Mutating a nanobody against a Bradyrhizobium DUF5615 protein

The target is a DUF5615 domain-containing protein from Bradyrhizobium: MFYLIDAQLPPGLAEAMRRSGYDAAHVAEFAMANATDGAIWNEAISRSAVLITKDRDFSLLRAAKRQGPIVLWVRVGNIDNRTLVRQFLAAMPQIVEAVARGEAVIEFVGS

The starting nanobody, numbered sequentially along its chain, is: QVQLVESGGGLVQAGGSLRLSCAASGRTSSIVVMGWFRQAPGKERDIVAAIEWDDGSTYYADSVKGRFTISRDNAKNTVYLQMNSLKPEDTAVYYCNALSRTELGFGLSSSWGQGTQVTVSS

Predicted starting complex, target first:
């Protein structure tokens, strides 16, 4: 499974996921750091990606459609990037299970 | 499981107003977001407005900003859509939606109402 990380999340999350053996990239790695939401959505479709985002609008868009990328909605408060990365990686086993179940929208709220 | 029942639809003249209600029952403590979608004949179901349950943050489609207002009553597990300055292009079946936490964790699932018809005549 490929994971595509949206611009508002740290590039270090993609690096940490790759070090843990997950297939992941940040949108900046494709020169898409300033891309529109529509372009990000279409990129996730073309790559058969799980779209990891802080943007509620992607979760709502997925709910309206019969098809689309799995949306992983990151709903964390004000925490530093190192803490976010650590908590996210600790949740990856449960995220993988939710992806395998075919959940269209997955929520991560931190610890 | 969350069940949703919409009400408040009807026939109204252009420039008029309607207020839609959506009452939630069942596992209502699992609700994360509630919202309204609409579907005109031959078109896809599109988002109209949504509200996050815990902090009250709202979203509106560009086509309804300034005319429609979403609100909630947490005690009644009900969301409302106040629709003002209605136009013929607002004619659609309006569906209530809830995104709710699943029992298996991390997943959010959609629940939909049966819909309520809104018809705006010129």
């Amino acid at each position: 499974m490929f994971y595509l990380i949206d611009a508002q999340l740290p590039p270090g999350l993609a690096e940490a996921m790759r070090r843990s053996g997950y297939d992941a990239a940040h949108v900046a790695e494709f020169a898409m750091a300033n891309a529109t939401d529509g372009a990000i959505w279409n990129e996730a479709i073309s790559r058969s990606a799980v779209l990891i985002t802080k943007d509620r609008d992607f979760s709502l868009l997925r709910a309206a459609k019969r098809q689309g990328p799995i949306v992983l909605w990151v709903r964390v408060g004000n925490i530093d990037n190192r803490t976010l990365v650590r908590q996210f990686l600790a949740a990856m086993p449960q995220i993988v299970e939710a992806v395998a179940r075919g959940e269209a929208v997955i929520e991560f709220v931190g610890s | 499981q969350v069940q949703l029942v919409e009400s408040g639809g009807g026939l109204v003249q252009a420039g008029g107003s309607l207020r839609l209600s959506c009452a939630a029952s069942g596992r209502t403590s699992s609700i994360v977001v509630m919202g309204w979608f609409r579907q005109a004949p031959g078109k896809e179901r599109d988002i109209v407005a949504a509200i996050e349950w815990d902090d009250g943050s709202t979203y509106y489609a560009d086509s309804v900003k300034g005319r429609f207002t979403i609100s909630r009553d947490n005690a009644k597990n009900t969301v409302y859509l106040q629709m003002n300055s209605l136009k013929p292009e607002d004619t659609a079946v309006y569906y209530c939606n809830a995104l709710s936490r699943t029992e298996l964790g991390f997943g959010l699932s959609s629940s939909w109402g049966q819909g309520t018809q809104v018809t705006v005549s010129s």

All structures and effects described here are computed predictions, and real binding may differ.

1. Problem: What does Val33Ile do in the binder's CDR1? Solution: Computed binding goes up. Valine rests against target Trp73, whereas isoleucine meets target Arg56 and Leu60. One extra carbon probably helps it reach that helix while staying nonpolar. This mutant becomes the current lead.

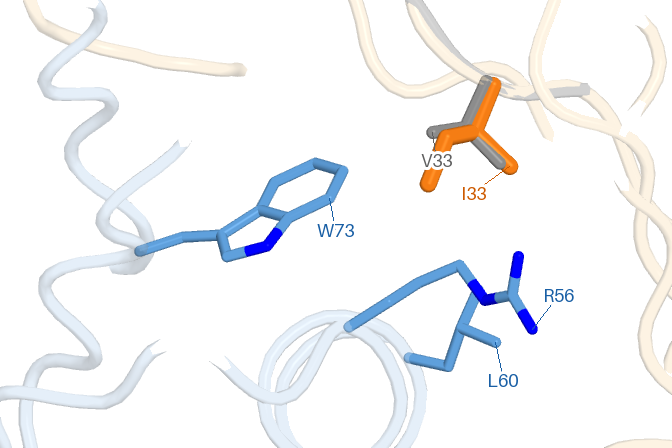
Val33Ile, with the old side chain gray, the new one orange, and target Arg56, Leu60 and Trp73 blue. Each close-up shows one of several predicted models, with close polar atoms joined by dashes; the text follows the consensus of the predictions, so the two can differ.

2. Problem: How does Leu99Met in CDR3 fare? Solution: It raises computed binding and is carried forward. Leucine only grazes target Ser59 and Ala63, but methionine settles against Ser59, perhaps because an unbranched chain adapts more easily. Binder Phe37 also gains contact with target Leu60.

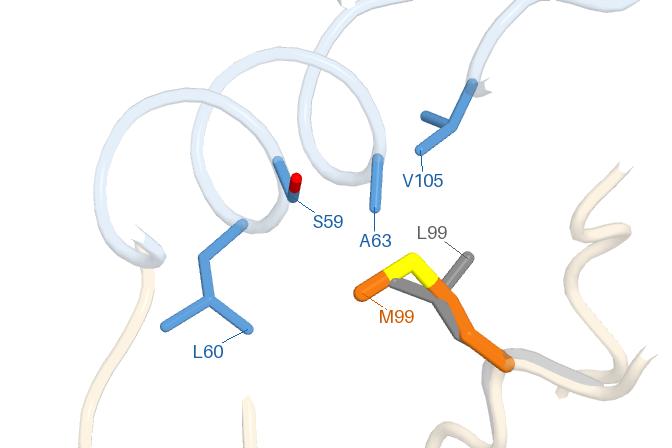
Leu99Met beside target Ser59, Leu60, Ala63 and Val105.

3. Problem: What follows from Val32His in CDR1? Solution: Computed binding goes down sharply. Valine skims target Trp73, Arg75 and Glu107, and histidine hydrogen bonds to the last two. However, binder Ile33 and Glu52 lose packing on target Arg56, and Glu52 also on Trp73, suggesting that the ring disturbs its neighbours.

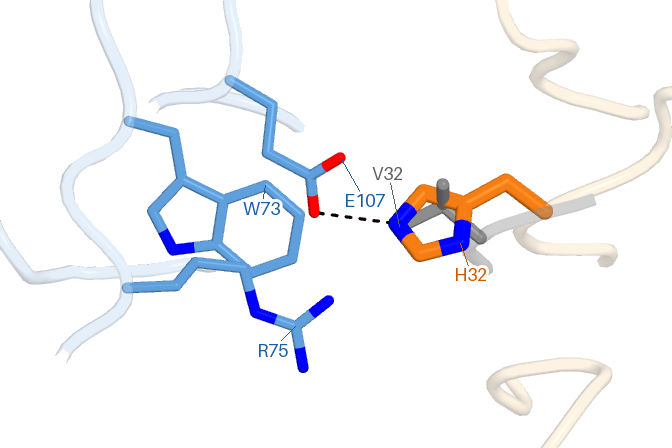
Val32His beside target Trp73, Arg75 and Glu107.

4. Problem: Does Thr58Gln in CDR2 matter? Solution: Computed binding holds about level, so the current lead stays. Both residues make a backbone hydrogen bond with target Arg56, which probably depends little on the side chain.

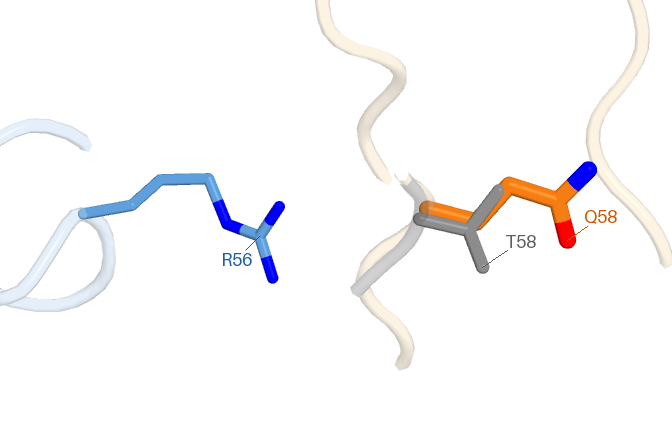
Thr58Gln with target Arg56.

5. Problem: What about Ala50Leu/Thr58Asn, both in CDR2? Solution: Computed binding drops steeply. Leucine keeps alanine's contact with target Leu60 and adds Arg56, but Asn58 lacks threonine's backbone bond, and binder Tyr59 leaves target Asp57 and Leu60. Extra bulk may displace the loop, though neither mutation is tested alone.

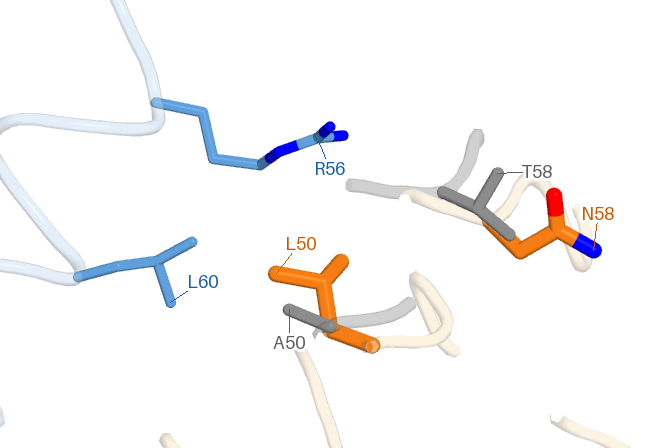
Ala50Leu/Thr58Asn near target Arg56 and Leu60.

6. Problem: How does the binder respond to Thr58Phe? Solution: There is little change in computed binding. The backbone bond with target Arg56 persists, and the aromatic ring finds no new partner.

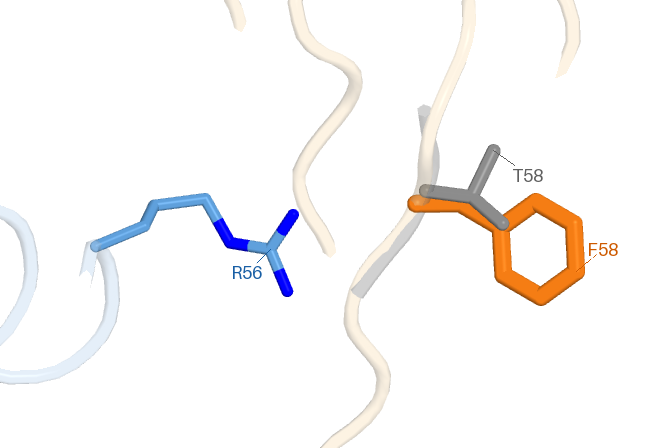
Thr58Phe with target Arg56.

7. Problem: What does Val32Asn do in CDR1? Solution: It sends computed binding far down. Valine's light touch gives way to hydrogen bonds with target Arg75 and Glu107, while binder Phe37 loses target Leu60. As with histidine, the new bonds may not repay the cost of stripping water from polar groups and shifting other contacts.

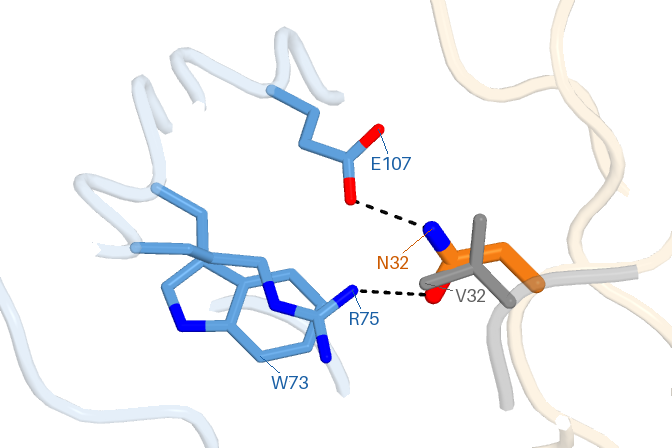
Val32Asn near target Trp73, Arg75 and Glu107.

8. Problem: How does Gly107Ile/Leu108Ile in CDR3 compare? Solution: Computed binding falls a long way. Binder Ile107 lies against target Ala98 and Glu103, where glycine makes little contact, but binder Leu104 and Gly105 let go of target Arg101. Ile108 keeps the backbone bond to target Val105 yet loses Trp73. Either mutation could be responsible.

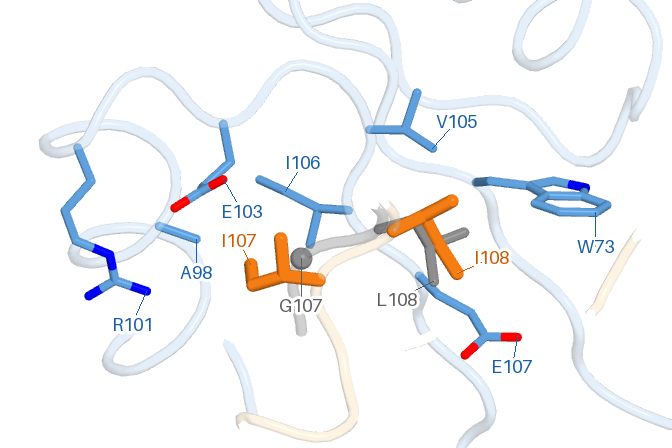
Gly107Ile/Leu108Ile among target Trp73, Ala98, Arg101, Glu103 and Val105.

9. Problem: What happens when Tyr59Phe removes a hydroxyl from CDR2? Solution: Computed binding stays much the same, and tyrosine is retained. Either ring lies on target Asp57 and Leu60, so the hydroxyl appears dispensable.

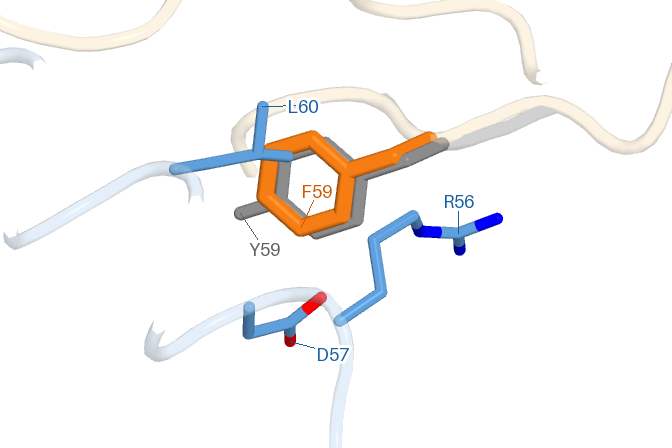
Tyr59Phe beside target Arg56, Asp57 and Leu60.

10. Problem: What comes of adding a charge to CDR2 with Thr58Asp? Solution: Computed binding is essentially unchanged, and the current lead stands. Aspartate keeps the backbone bond with target Arg56 but forms no salt bridge. Binder Phe37 loses target Leu60 at no evident cost.

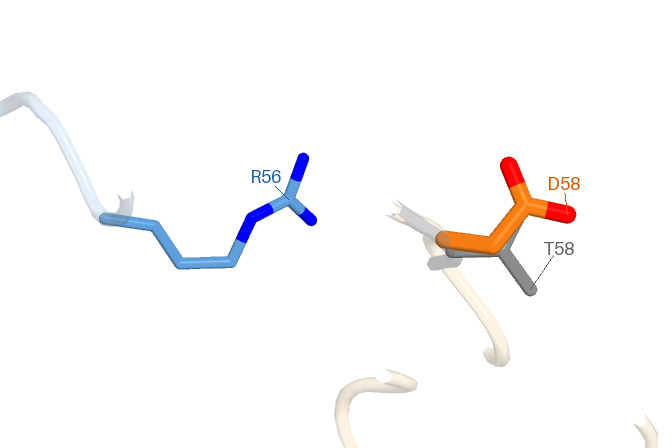
Thr58Asp with target Arg56.

11. Problem: What does Tyr59Pro/Phe106Met do across CDR2 and CDR3? Solution: Computed binding goes up, and both mutations join the current lead. Proline trades tyrosine's contacts with target Asp57 and Leu60 for Arg56, which parts from binder Ile33 and Thr58. Methionine exchanges target Ala91 for Phe108, keeping Gln94, Ile95, Ile106 and the backbone bond to Glu107. Its flexibility may suit this largely nonpolar patch, but the credit cannot be divided.

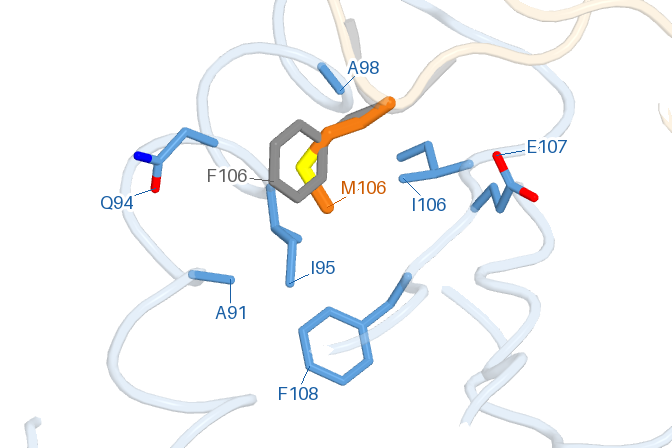
Phe106Met among target Ala91, Gln94, Ile95, Ile106 and Phe108.

12. Problem: How does the binder fare with Pro59Ile/Gly107Asn? Solution: Computed binding goes down. Isoleucine contacts target Asp57 and Leu60 in place of Arg56. Asparagine, unlike glycine, hydrogen bonds to target Arg101 and the Ala98 backbone, but binder Leu104 and Gly105 lose that arginine. The new bonds may compete with the old, although removing proline could also matter.

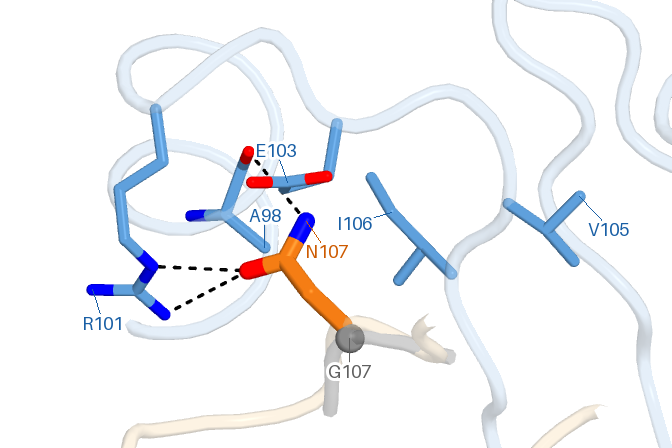
Gly107Asn near target Ala98, Arg101 and Glu103.

13. Problem: And with Pro59Thr/Met106Val? Solution: This mutant lowers computed binding. Threonine swaps packing on target Arg56 for a hydrogen bond to Asp57. Valine misses target Ile95 and Phe108, and binder Gly105 loses its bond to target Arg101. Valine may be too short, though its effect is not isolated.

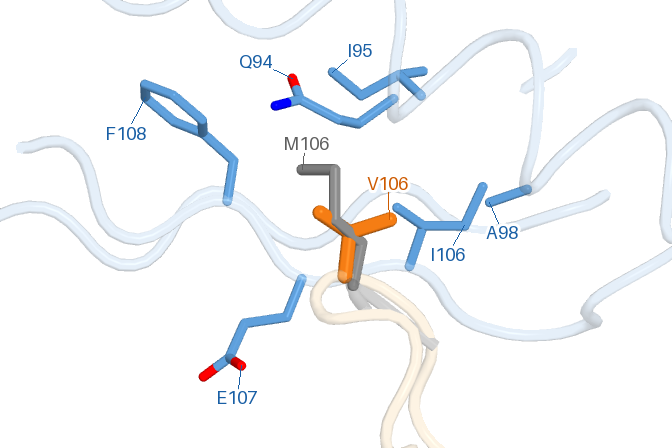
Met106Val among target Gln94, Ile95, Ile106 and Phe108.

14. Problem: What is the effect of Gly105Lys in CDR3? Solution: Computed binding plunges. Glycine makes a backbone hydrogen bond with target Arg101, whereas the mutant cannot be placed reliably on the target. The loop may need glycine's small size or unusual backbone freedom.

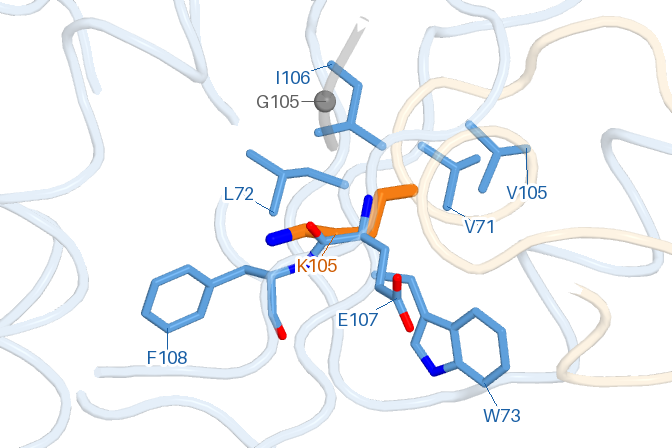
Gly105Lys laid onto the earlier design's pose, with target Trp73, Val105, Ile106 and Glu107.

15. Problem: Where does Met106His in CDR3 take the design? Solution: Computed binding declines. Histidine retains target Gln94 and the backbone bond to Glu107, but loses Ile95, Ile106 and Phe108. This single mutation suggests that nonpolar packing here counts alongside the backbone pairing.

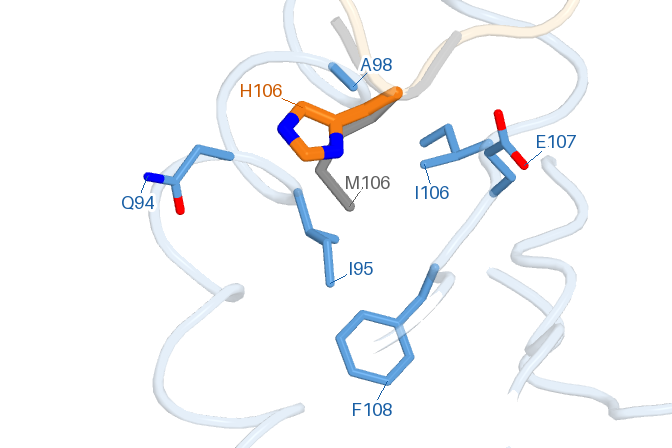
Met106His among target Gln94, Ile95, Ile106 and Phe108.

16. Problem: What does Leu108Lys do in CDR3? Solution: Computed binding goes down heavily. Leucine covers target Trp73, Val105 and Glu107 and pairs with the Val105 backbone. With lysine, no dependable arrangement of the complex emerges, plausibly because a charge is costly to bury against tryptophan and valine.

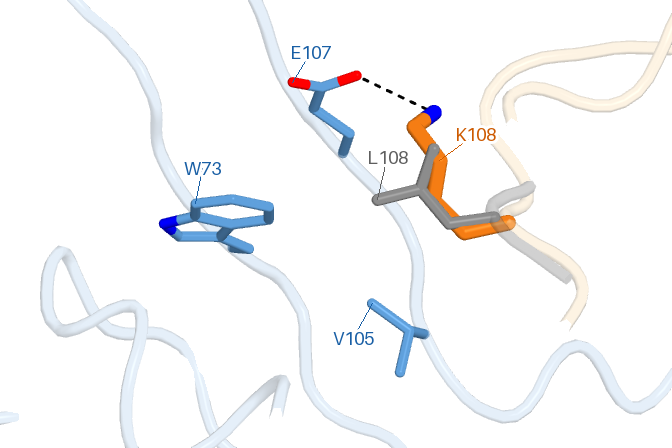
Leu108Lys with target Trp73, Val105 and Glu107.

17. Problem: How does Ile33Asp in CDR1 turn out? Solution: There is a large fall in computed binding. Aspartate forms a salt bridge with target Arg56 but gives up isoleucine's contact with Leu60, and binder Val32 comes off target Trp73. The charge pair apparently cannot replace the nonpolar packing.

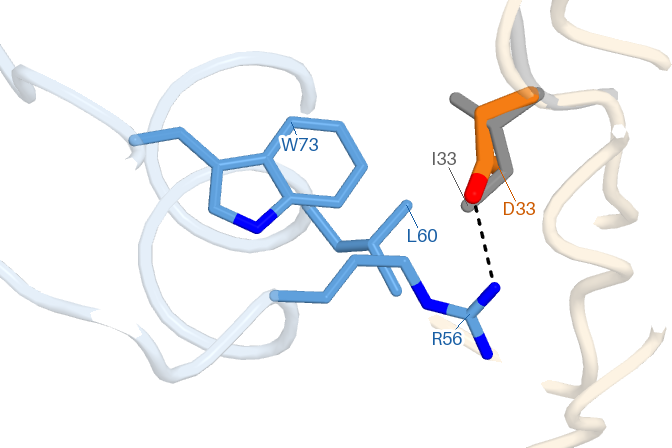
Ile33Asp beside target Arg56, Leu60 and Trp73.

18. Problem: What follows from Ser57Trp in CDR2? Solution: Computed binding goes down. Serine merely brushes target Arg56, while tryptophan spreads over Arg56, Asp57 and Leu60. Binder Asp55 gains a salt bridge to that arginine, and binder Pro59 loses touch with it. These contacts do not clearly explain the decline.

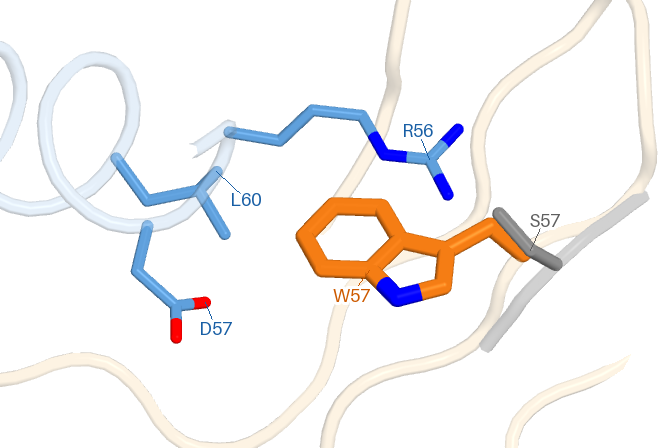
Ser57Trp beside target Arg56, Asp57 and Leu60.

19. Problem: What does the binder make of Ala50Val/Gly107Asn? Solution: Computed binding decreases. Valine touches target Leu60 as alanine does, and asparagine adds contacts with target Ala98, Glu103 and Arg101. Meanwhile binder Glu52 loses target Trp73, and binder Gly105 loses its bond to target Arg101. Every mutant replacing Gly107 loses that bond, hinting that a side chain there interferes, though none tests it alone.

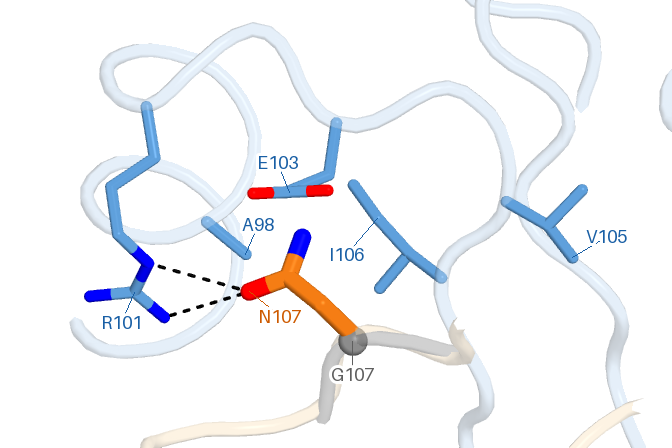
Gly107Asn with target Ala98, Arg101 and Glu103.

The best design carries Val33Ile/Tyr59Pro/Leu99Met/Phe106Met, and its computed binding is far above that of the starting nanobody. Its sequence is: QVQLVESGGGLVQAGGSLRLSCAASGRTSSIVIMGWFRQAPGKERDIVAAIEWDDGSTPYADSVKGRFTISRDNAKNTVYLQMNSLKPEDTAVYYCNAMSRTELGMGLSSSWGQGTQVTVSS

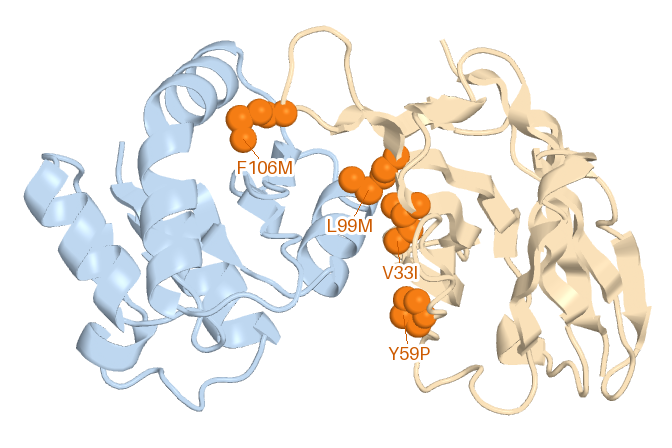
The final complex, with the target pale blue, the binder pale orange and the side chains that differ from the start as orange spheres.

What, then, does this target want from a binder? The predictions favor a CDR3 that pairs backbone to backbone with a target strand, binder 106 with target Glu107 and binder 108 with target Val105. Both binder positions suit nonpolar side chains: methionine at 106 reaches target Ile95, Ile106 and Phe108, and leucine at 108 covers target Trp73. Glycine is preferred at binder 105, and probably at 107, where the loop meets target Arg101.

They also favor nonpolar cover for the helix around target Leu60, supplied by binder Ile33, Phe37, Ile47 and Ala50, with Met99 on target Ser59 and Pro59 on target Arg56. Acidic binder residues add salt bridges, although no mutant tests them: Glu44 to target Lys65, Glu52 to target Arg56 and Arg75, and Asp54 to target Arg75. Binder position 58 accepts varied side chains as single mutations.

The predictions argue against polar or charged replacements at binder 32, 33, 105, 106 and 108, against tryptophan at 57 and, less certainly, against added bulk at 50 and 107. A new hydrogen bond or salt bridge tends to be a poor trade here when it costs existing packing.